# An antibody Fv against TonB, side chain by side chain

The target, from the energy transducer TonB of Sphingobacterium: MNEVFPEPPYGTNGFKNWVVKNYKIPMEARKAKVNGKLIITFTVGADGKLSNFQIAKDIGYQTGETLISLVRKSSPWKPGYQNGSAVKCGYTFPLSFSNGEIKLDNDTKRQR

The starting Fv: VH: QITLKESGPTLVKPTQTLTLTCTVSGFSLTRVDVHWIRQPPGKALEWLGVIKKNGETDYNAAFMSRLTITKDNSKNQVVLTMNNMDPVDTATYYCARLSLLVDYLDYWGQGTLVTVSS VL: DIQMTQSPSSLSASVGDRVTITCKASQDIEVLLAWYQQKPGKAPKLLIYDVFFRATGVPDRFSGSGYGTDFTFTISSLQPEDIATYFCQQYADDPYTFGQGTKLEIK

In silico complex, binder last:
Amino acid sequence: MNEVFPEPPYGTNGFKNWVVKNYKIPMEARKAKVNGKLIITFTVGADGKLSNFQIAKDIGYQTGETLISLVRKSSPWKPGYQNGSAVKCGYTFPLSFSNGEIKLDNDTKRQR
Amino acid sequence: QITLKESGPTLVKPTQTLTLTCTVSGFSLTRVDVHWIRQPPGKALEWLGVIKKNGETDYNAAFMSRLTITKDNSKNQVVLTMNNMDPVDTATYYCARLSLLVDYLDYWGQGTLVTVSS
Amino acid sequence: DIQMTQSPSSLSASVGDRVTITCKASQDIEVLLAWYQQKPGKAPKLLIYDVFFRATGVPDRFSGSGYGTDFTFTISSLQPEDIATYFCQQYADDPYTFGQGTKLEIK
């Protein structure tokens, strides 16, 4: 029996590229030249629908709310699986900013 | 249905070698990593090491010189061996399995208290 | 090694109270942190993983927050069955390390 992590449309790398391409940085964040890592979390349901969005690490200027709004549009995802059954699973998504612009390489420190 | 159970001596003299057996049921050792953790009385949990589904091991550097973890997949047993026991090694010893989805220990054994004294 | 420091080491509260326990990591662990409940004579039980997510069957009154080095565990309305010791654990780097625990008692 294999475990399968939930997977966004176009796979993980395709999803990261889609976010970078479609994320519209709020004007005030661009003007403030915001720096830092924005982290949102959400649940991928057994049906693949996304819910329970939260801003785990906020950098202000409505950047988190804007990211949540964009990521909702990617629903549905492929759900996670355990023992052949779809299961709900938490998911963490980072987006890094440098001088009011988003960066392409956005990863967590997860070792697995 | 999923269970882990630690067994072995409860009293060990200083300098002796401790051997504990974790017997598992409800899952295959070929598919899941098993960890050993201990808890000295009144103190924090201490991670000892892991034997992975593929048989590779990784040990906490603080214990690696005297720690060995092995397993027998067909017997559903994971074995902890710790050499040169000292009274500071008195603790409850747990085996636990790693969750198949995320990095947390989802099923734990009940633990076995090992006392090291003369 | 990444050291996990909890506070307070013990606390006493009444049924219905909001209880807050903090955990500080000596290095940035982002969100790679879990919270456990341990009752006397029993193994730890996972409550929260990746800072925010409740394990299966964990009541809604348990929650977590934080990022990086500072983390908070909250019981929104303390129940009698919540008497236990609570630990944080990091899994960002080897070895996995645990907080020293917070003993929670009911007044």

The site spans a set of TonB strands and the loops around them. The heavy chain meets the N-terminal Glu3 and Val4, while the light chain lays aromatic rings against Ile39, Thr41 and their strand neighbours. Both chains bring acidic side chains to the basic tail around Lys109, Arg110 and Arg112.

All structures and outcomes here come from computation, not measurement. Binder residues carry H: or L: for the heavy or light chain, target residues have no prefix, and numbering runs sequentially along each chain. Each variant is made from, and compared with, the best design so far, called the template.

## The light chain along the basic tail

Does L:D28N make this a better or a worse binder? A worse one, by prediction. L:Asp28 makes a backbone hydrogen bond with Lys109. Removing a negative charge near a basic tail could be costly, but the variant cannot be placed reliably on the target, so that remains a guess.

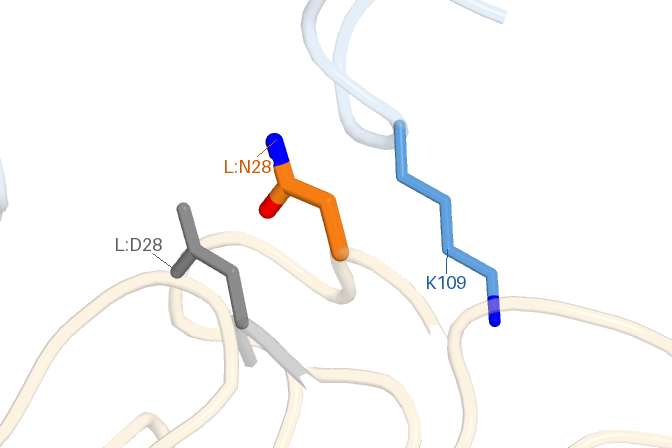
L:D28N beside Lys109, with the old side chain gray, the new one orange and the target blue, as in all the close-ups. Dashes in these pictures mark polar contacts in a single prediction; some don't hold up in repeat predictions, and the text doesn't count them.

Is L:A92T a good idea or a bad one? Neither, really: predicted binding holds steady. Alanine's backbone hydrogen bond with Gln111 gives way to threonine resting against Lys109, apparently an even trade. The template keeps alanine.

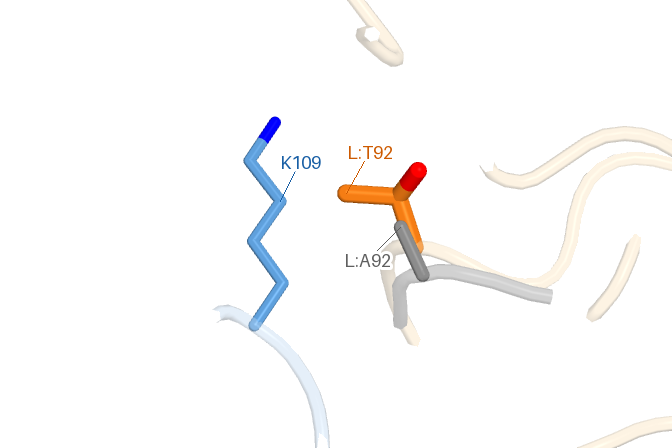
L:A92T next to Lys109.

## The heavy chain near the N-terminus

Is binding lower or higher after H:R31K? It is predicted to be essentially the same. Arginine only grazes Met1, and lysine keeps the charge without finding a lasting partner, so there seems little to lose.

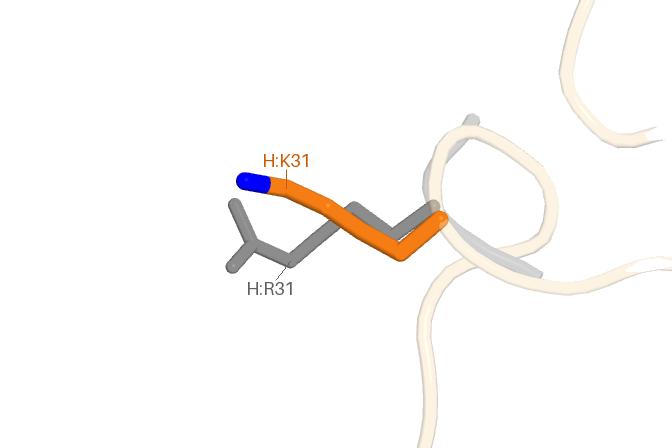
H:R31K, with the old binder overlaid on the new pose and no target residue near enough to draw.

Up, down or flat: binding after H:V102L? Flat, in the model. Valine brushes Phe5 and Arg112, and the longer leucine also reaches Arg110, but just as lightly. The starting design remains the template.

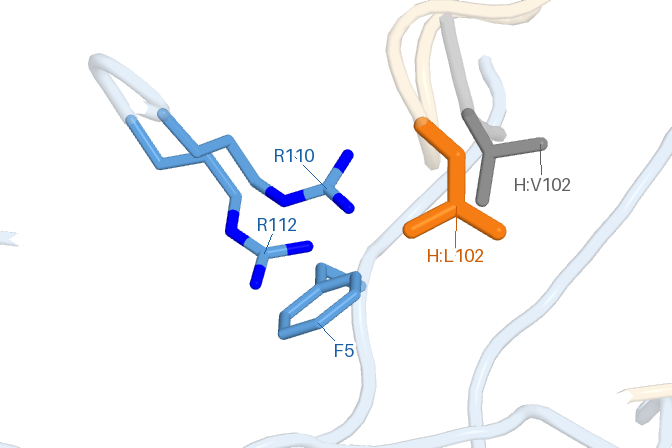
H:V102L among Phe5, Arg110 and Arg112.

## The strands and their borders

Does L:F52R give a better or a worse binder? A far better one, the prediction says. In CDR-L2, phenylalanine lies against Thr41 and Ala56. Arginine instead hydrogen-bonds to both the backbones and side chains of Thr41 and Asn52, and to Gln54, against which it also rests. Its long reach and hydrogen-donating tip appear to satisfy polar groups that a phenyl ring can only cover. This variant becomes the template.

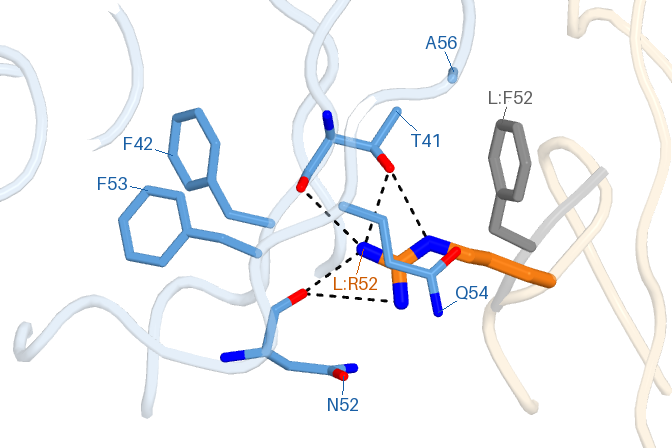
L:F52R with the target's Thr41, Asn52, Gln54 and Ala56.

H:L100Q/L:E30N: good idea or bad? Bad; predicted binding drops sharply. H:Gln100 stays against Glu3 and adds a backbone hydrogen bond. L:Glu30, however, gives up a salt bridge with Lys37, packing with Ile39 and Lys109, and a hydrogen bond to the Lys109 backbone. The shorter, neutral asparagine merely skims Lys37 and Ile39, and L:Leu32 loses Lys109 too. The light-chain losses look the likelier cause, though the pair cannot prove it.

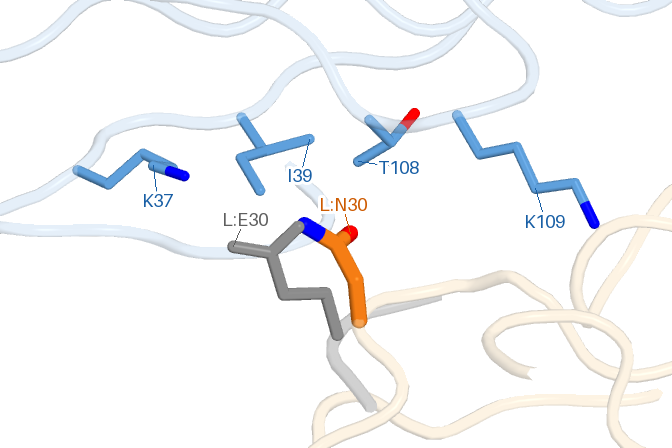
L:E30N near Lys37, Ile39 and Lys109.

Is binding lower or higher after H:G26M/L:Y49L? Lower, as computed. Neither glycine nor methionine at H:26 engages the target. The framework residue L:Tyr49 hydrogen-bonds to the Gly90 backbone, whereas leucine, with no hydroxyl, only grazes Arg112. Elsewhere, salt bridges to the tail rearrange, H:Ser99 bonds to Glu3 and H:Leu101 leaves Gln82. The lost Gly90 bond is a plausible cause, but this variant does not isolate it.

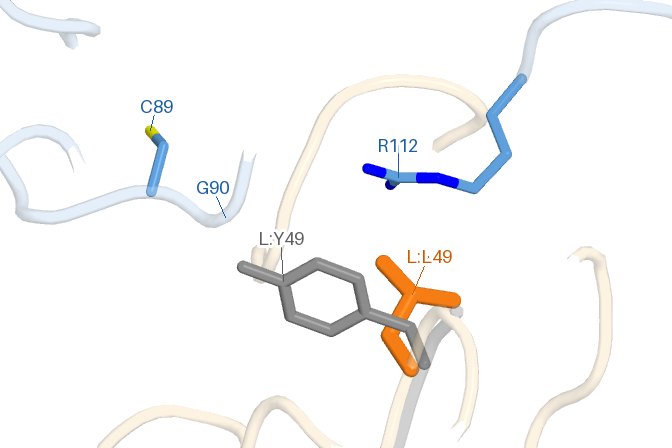
L:Y49L with Cys89, Gly90 and Arg112.

Up, down or flat after L:R52V? Predicted binding goes far down. Valine touches Thr41 but cannot reproduce arginine's hydrogen bonds to Thr41, Asn52 and Gln54. L:Asp50 gains a hydrogen bond to Thr92 and L:Phe53 settles against the target's Tyr91, evidently too little compensation.

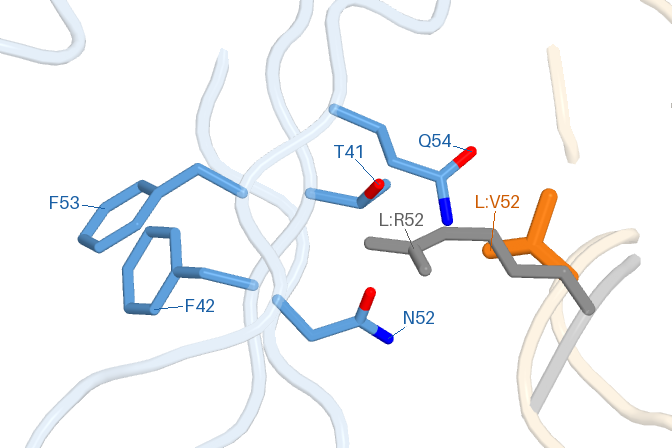
L:R52V facing Thr41, Asn52 and Gln54.

Does H:L101Q/H:D103Y make the binder better or worse? Neither; it is predicted to stay comparable. H:101 trades packing with Gln82 for Phe5. At H:103, salt bridges with Arg110 and Arg112 give way to a tyrosine lying against Arg110. L:Asp50 also loses its Arg110 bridge but hydrogen-bonds to Thr92, as L:Thr56 now does to Gln82. Gains seem to offset losses, and the template stands.

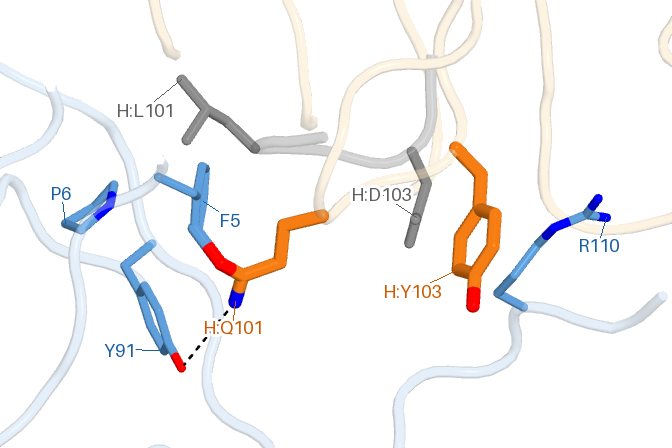
H:L101Q/H:D103Y near Phe5 and Arg110, with the old binder overlaid on the new pose.

Is L:R52I a good or a bad idea? Bad, with a large fall in expected binding. Like valine, isoleucine offers only a nonpolar contact with Thr41, and the same Thr92 and Tyr91 contacts appear nearby. H:Leu101 also loses Gln82, and L:Glu30 loses Lys109. Extra hydrocarbon is apparently no substitute for arginine's hydrogen bonds.

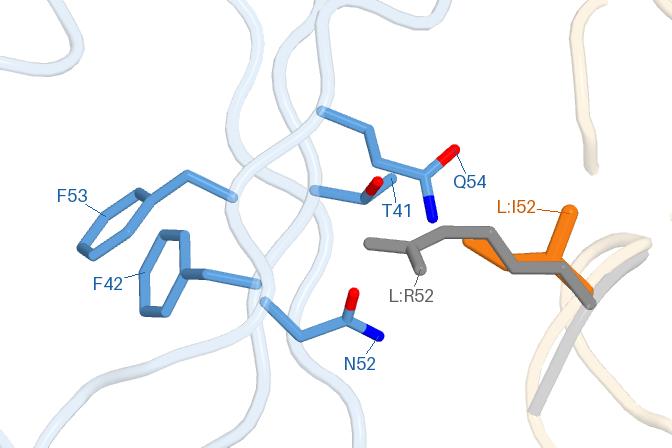
L:R52I facing Thr41, Asn52 and Gln54.

Does binding end up lower or higher with L:Y49M/L:D50E? Much lower, by prediction. Methionine forfeits tyrosine's bond to Gly90 and finds no stable replacement. Glutamate keeps the Arg110 salt bridge and adds a hydrogen bond to Thr92, while H:Leu101 gains a backbone bond with Glu3. The visible loss is at L:49, though the longer acid may carry a cost of its own.

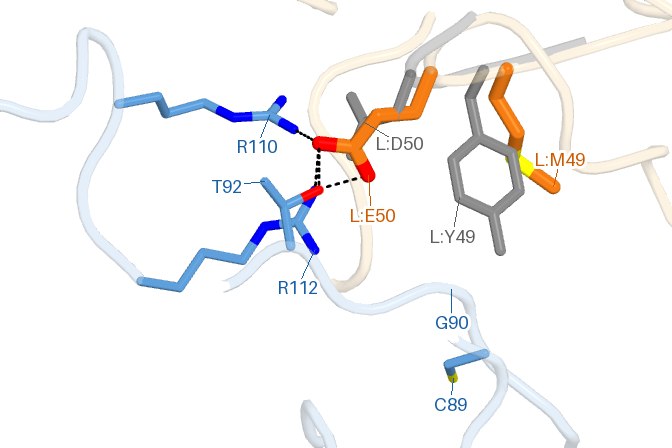
L:Y49M/L:D50E with Gly90, Thr92 and Arg110.

## CDR-L3 beside the tail

Up, down or flat with L:A92R? Down, in the prediction. In this template alanine lightly touches Lys109 and Gln111, while arginine holds on to nothing. L:Glu30 loses Lys109, and H:Leu101 loses Gln82. Since threonine was tolerated earlier, the trouble may be arginine's length or its positive charge beside a basic tail.

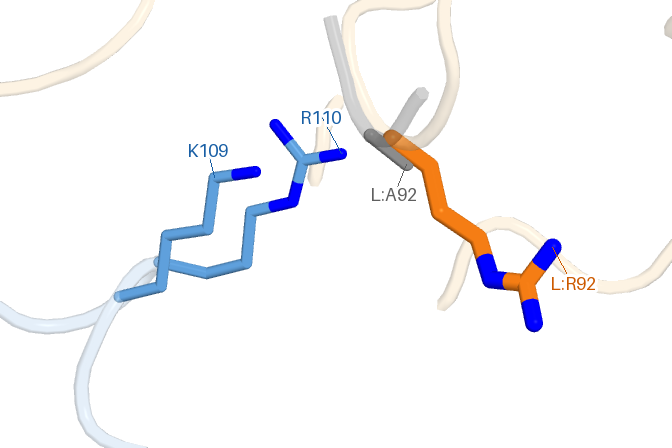
L:A92R near Lys109 and Arg110.

Does L:Y91K yield a better or a worse binder? A better one, as modelled, and it becomes the template. Tyrosine only brushes Arg110, and lysine makes no lasting contact. H:Ser99 gains a hydrogen bond to Glu3, but H:Asp103 loses its Arg110 salt bridge and L:Glu30 lets go of Lys109. These contacts do not explain the gain.

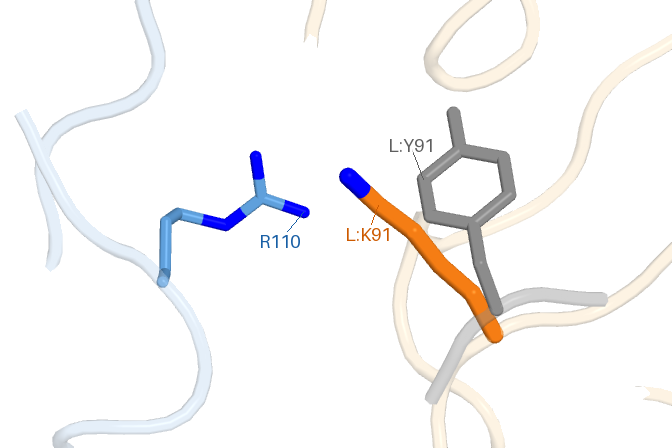
L:Y91K beside Arg110.

## From the N-terminus across the site

H:R31W/H:L100Q: good idea or bad? Good; predicted affinity rises, and both edits join the template. H:Arg31 here rests against Asn2, whereas tryptophan's broad ring covers both Met1 and Asn2. H:100 keeps its backbone hydrogen bond with Glu3. The added packing is a tempting explanation, but neither edit is tested alone. Glutamine's presence in an improved variant does add to the suspicion that L:E30N drove the earlier drop.

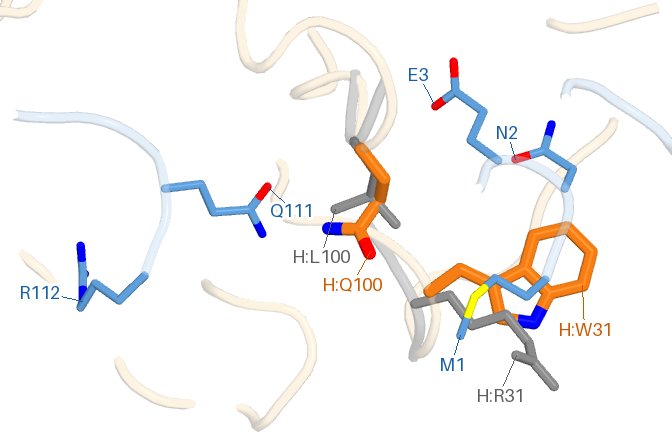
H:R31W/H:L100Q with Met1, Asn2 and Glu3.

Is binding lower or higher after L:Y49L alone? Lower, the model says. Tyrosine both packs against Gly90 and bonds to its backbone, and leucine does neither. H:Leu101 shifts from Gly80 to Gln82, and new salt bridges from H:Asp58 and L:Asp94 to Arg112 fail to make up the difference. This time the cost can be traced to replacing the tyrosine.

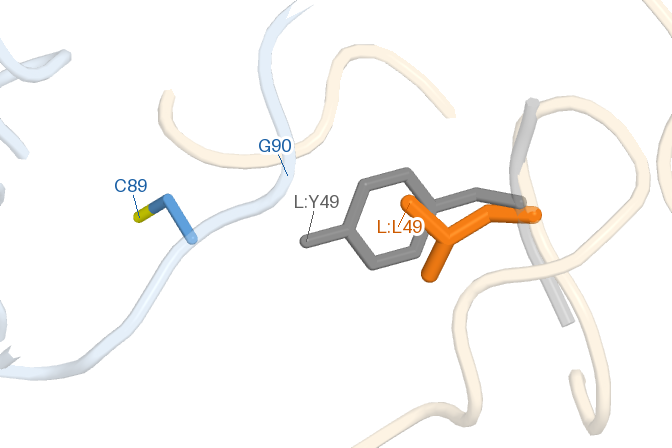
L:Y49L beside Cys89 and Gly90.

Up, down or flat: binding after L:L32Q? Flat, as computed. Leucine lies against Lys109 and Arg110, while the polar glutamine scarcely reaches Lys109. That packing appears to contribute little, and the template is unchanged.

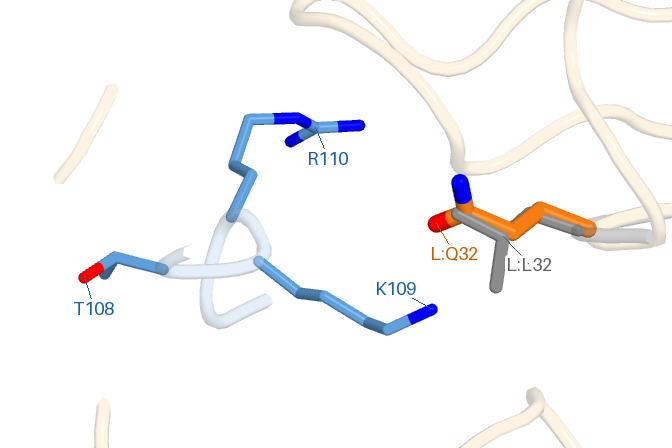
L:L32Q near Thr108, Lys109 and Arg110.

Is the binder better or worse with H:W31K/L:R52V? Worse, by prediction. Lysine loses tryptophan's cover of Met1 and only grazes Asn2, while valine again reduces arginine's network to a contact with Thr41. The Thr92 and Tyr91 contacts return, and L:Tyr67 loses Ala56. L:R52V was harmful alone, so it probably accounts for much of the drop; the share of H:W31K is unknown.

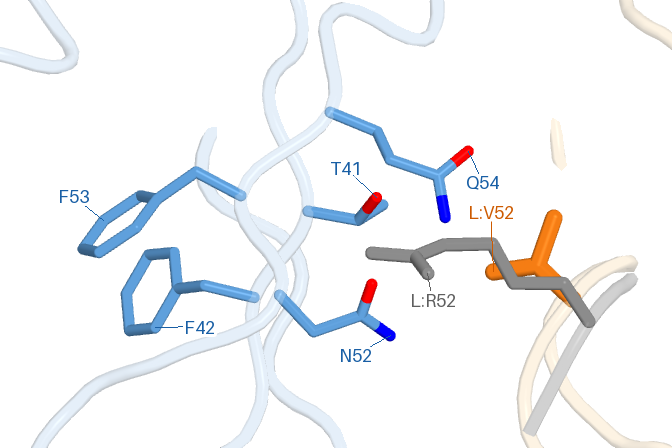
L:R52V with Thr41, Asn52 and Gln54.

Is L:D93Y a good idea or a bad one? Neither; expected binding holds steady. Aspartate and tyrosine both lean on Lys109, suggesting that this contact does not depend on a negative charge. The template keeps aspartate.

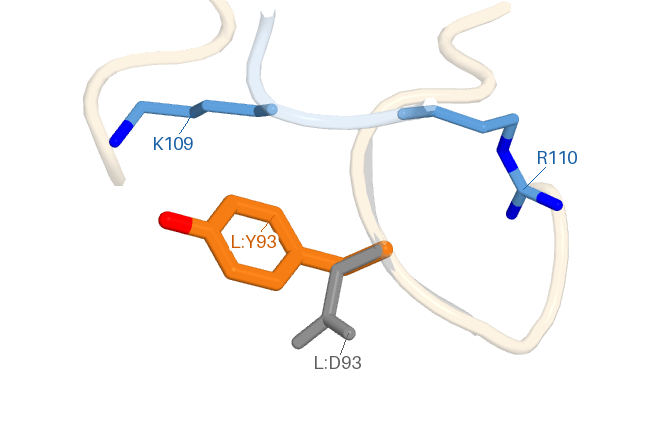
L:D93Y next to Lys109 and Arg110.

## The whole interface

The best design carries H:R31W/H:L100Q/L:F52R/L:Y91K. It is predicted to bind far better than the start, and its interface is modelled with confidence.

Its sequence: VH: QITLKESGPTLVKPTQTLTLTCTVSGFSLTWVDVHWIRQPPGKALEWLGVIKKNGETDYNAAFMSRLTITKDNSKNQVVLTMNNMDPVDTATYYCARLSQLVDYLDYWGQGTLVTVSS VL: DIQMTQSPSSLSASVGDRVTITCKASQDIEVLLAWYQQKPGKAPKLLIYDVRFRATGVPDRFSGSGYGTDFTFTISSLQPEDIATYFCQQKADDPYTFGQGTKLEIK

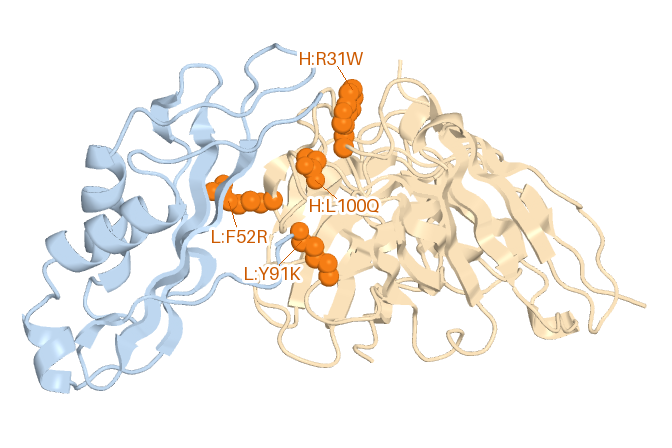
The final complex, with TonB pale blue, the binder pale orange and the side chains that differ from the start as orange spheres.

Above all, the predictions favor side chains that hydrogen-bond to TonB's strands and their edges. Arginine at L:52 reaches Thr41, Asn52 and Gln54, where phenylalanine, valine and isoleucine fall well short. Tyrosine at L:49 engages the Gly90 backbone, and every variant that replaces it fares worse. Alongside them, L:Phe53 and L:Tyr67 supply aromatic packing, though neither is varied.

The predictions also favor keeping aspartate at L:28 and, less certainly, glutamate at L:30, which pairs with Lys37. At the N-terminus they favor tryptophan at H:31 together with glutamine at H:100, covering Met1 and Asn2 while CDR-H3 holds Glu3 through hydrogen bonds and a salt bridge from H:Arg97. Lysine is preferred to tyrosine at L:91, for no evident reason.

Contacts with the tail look more forgiving, with substitutions tolerated at L:32, L:93 and H:102. What the predictions discourage is arginine at L:92, neutralizing the CDR-L1 acids, and trading the hydrogen-bonding side chains at L:49 and L:52 for nonpolar ones.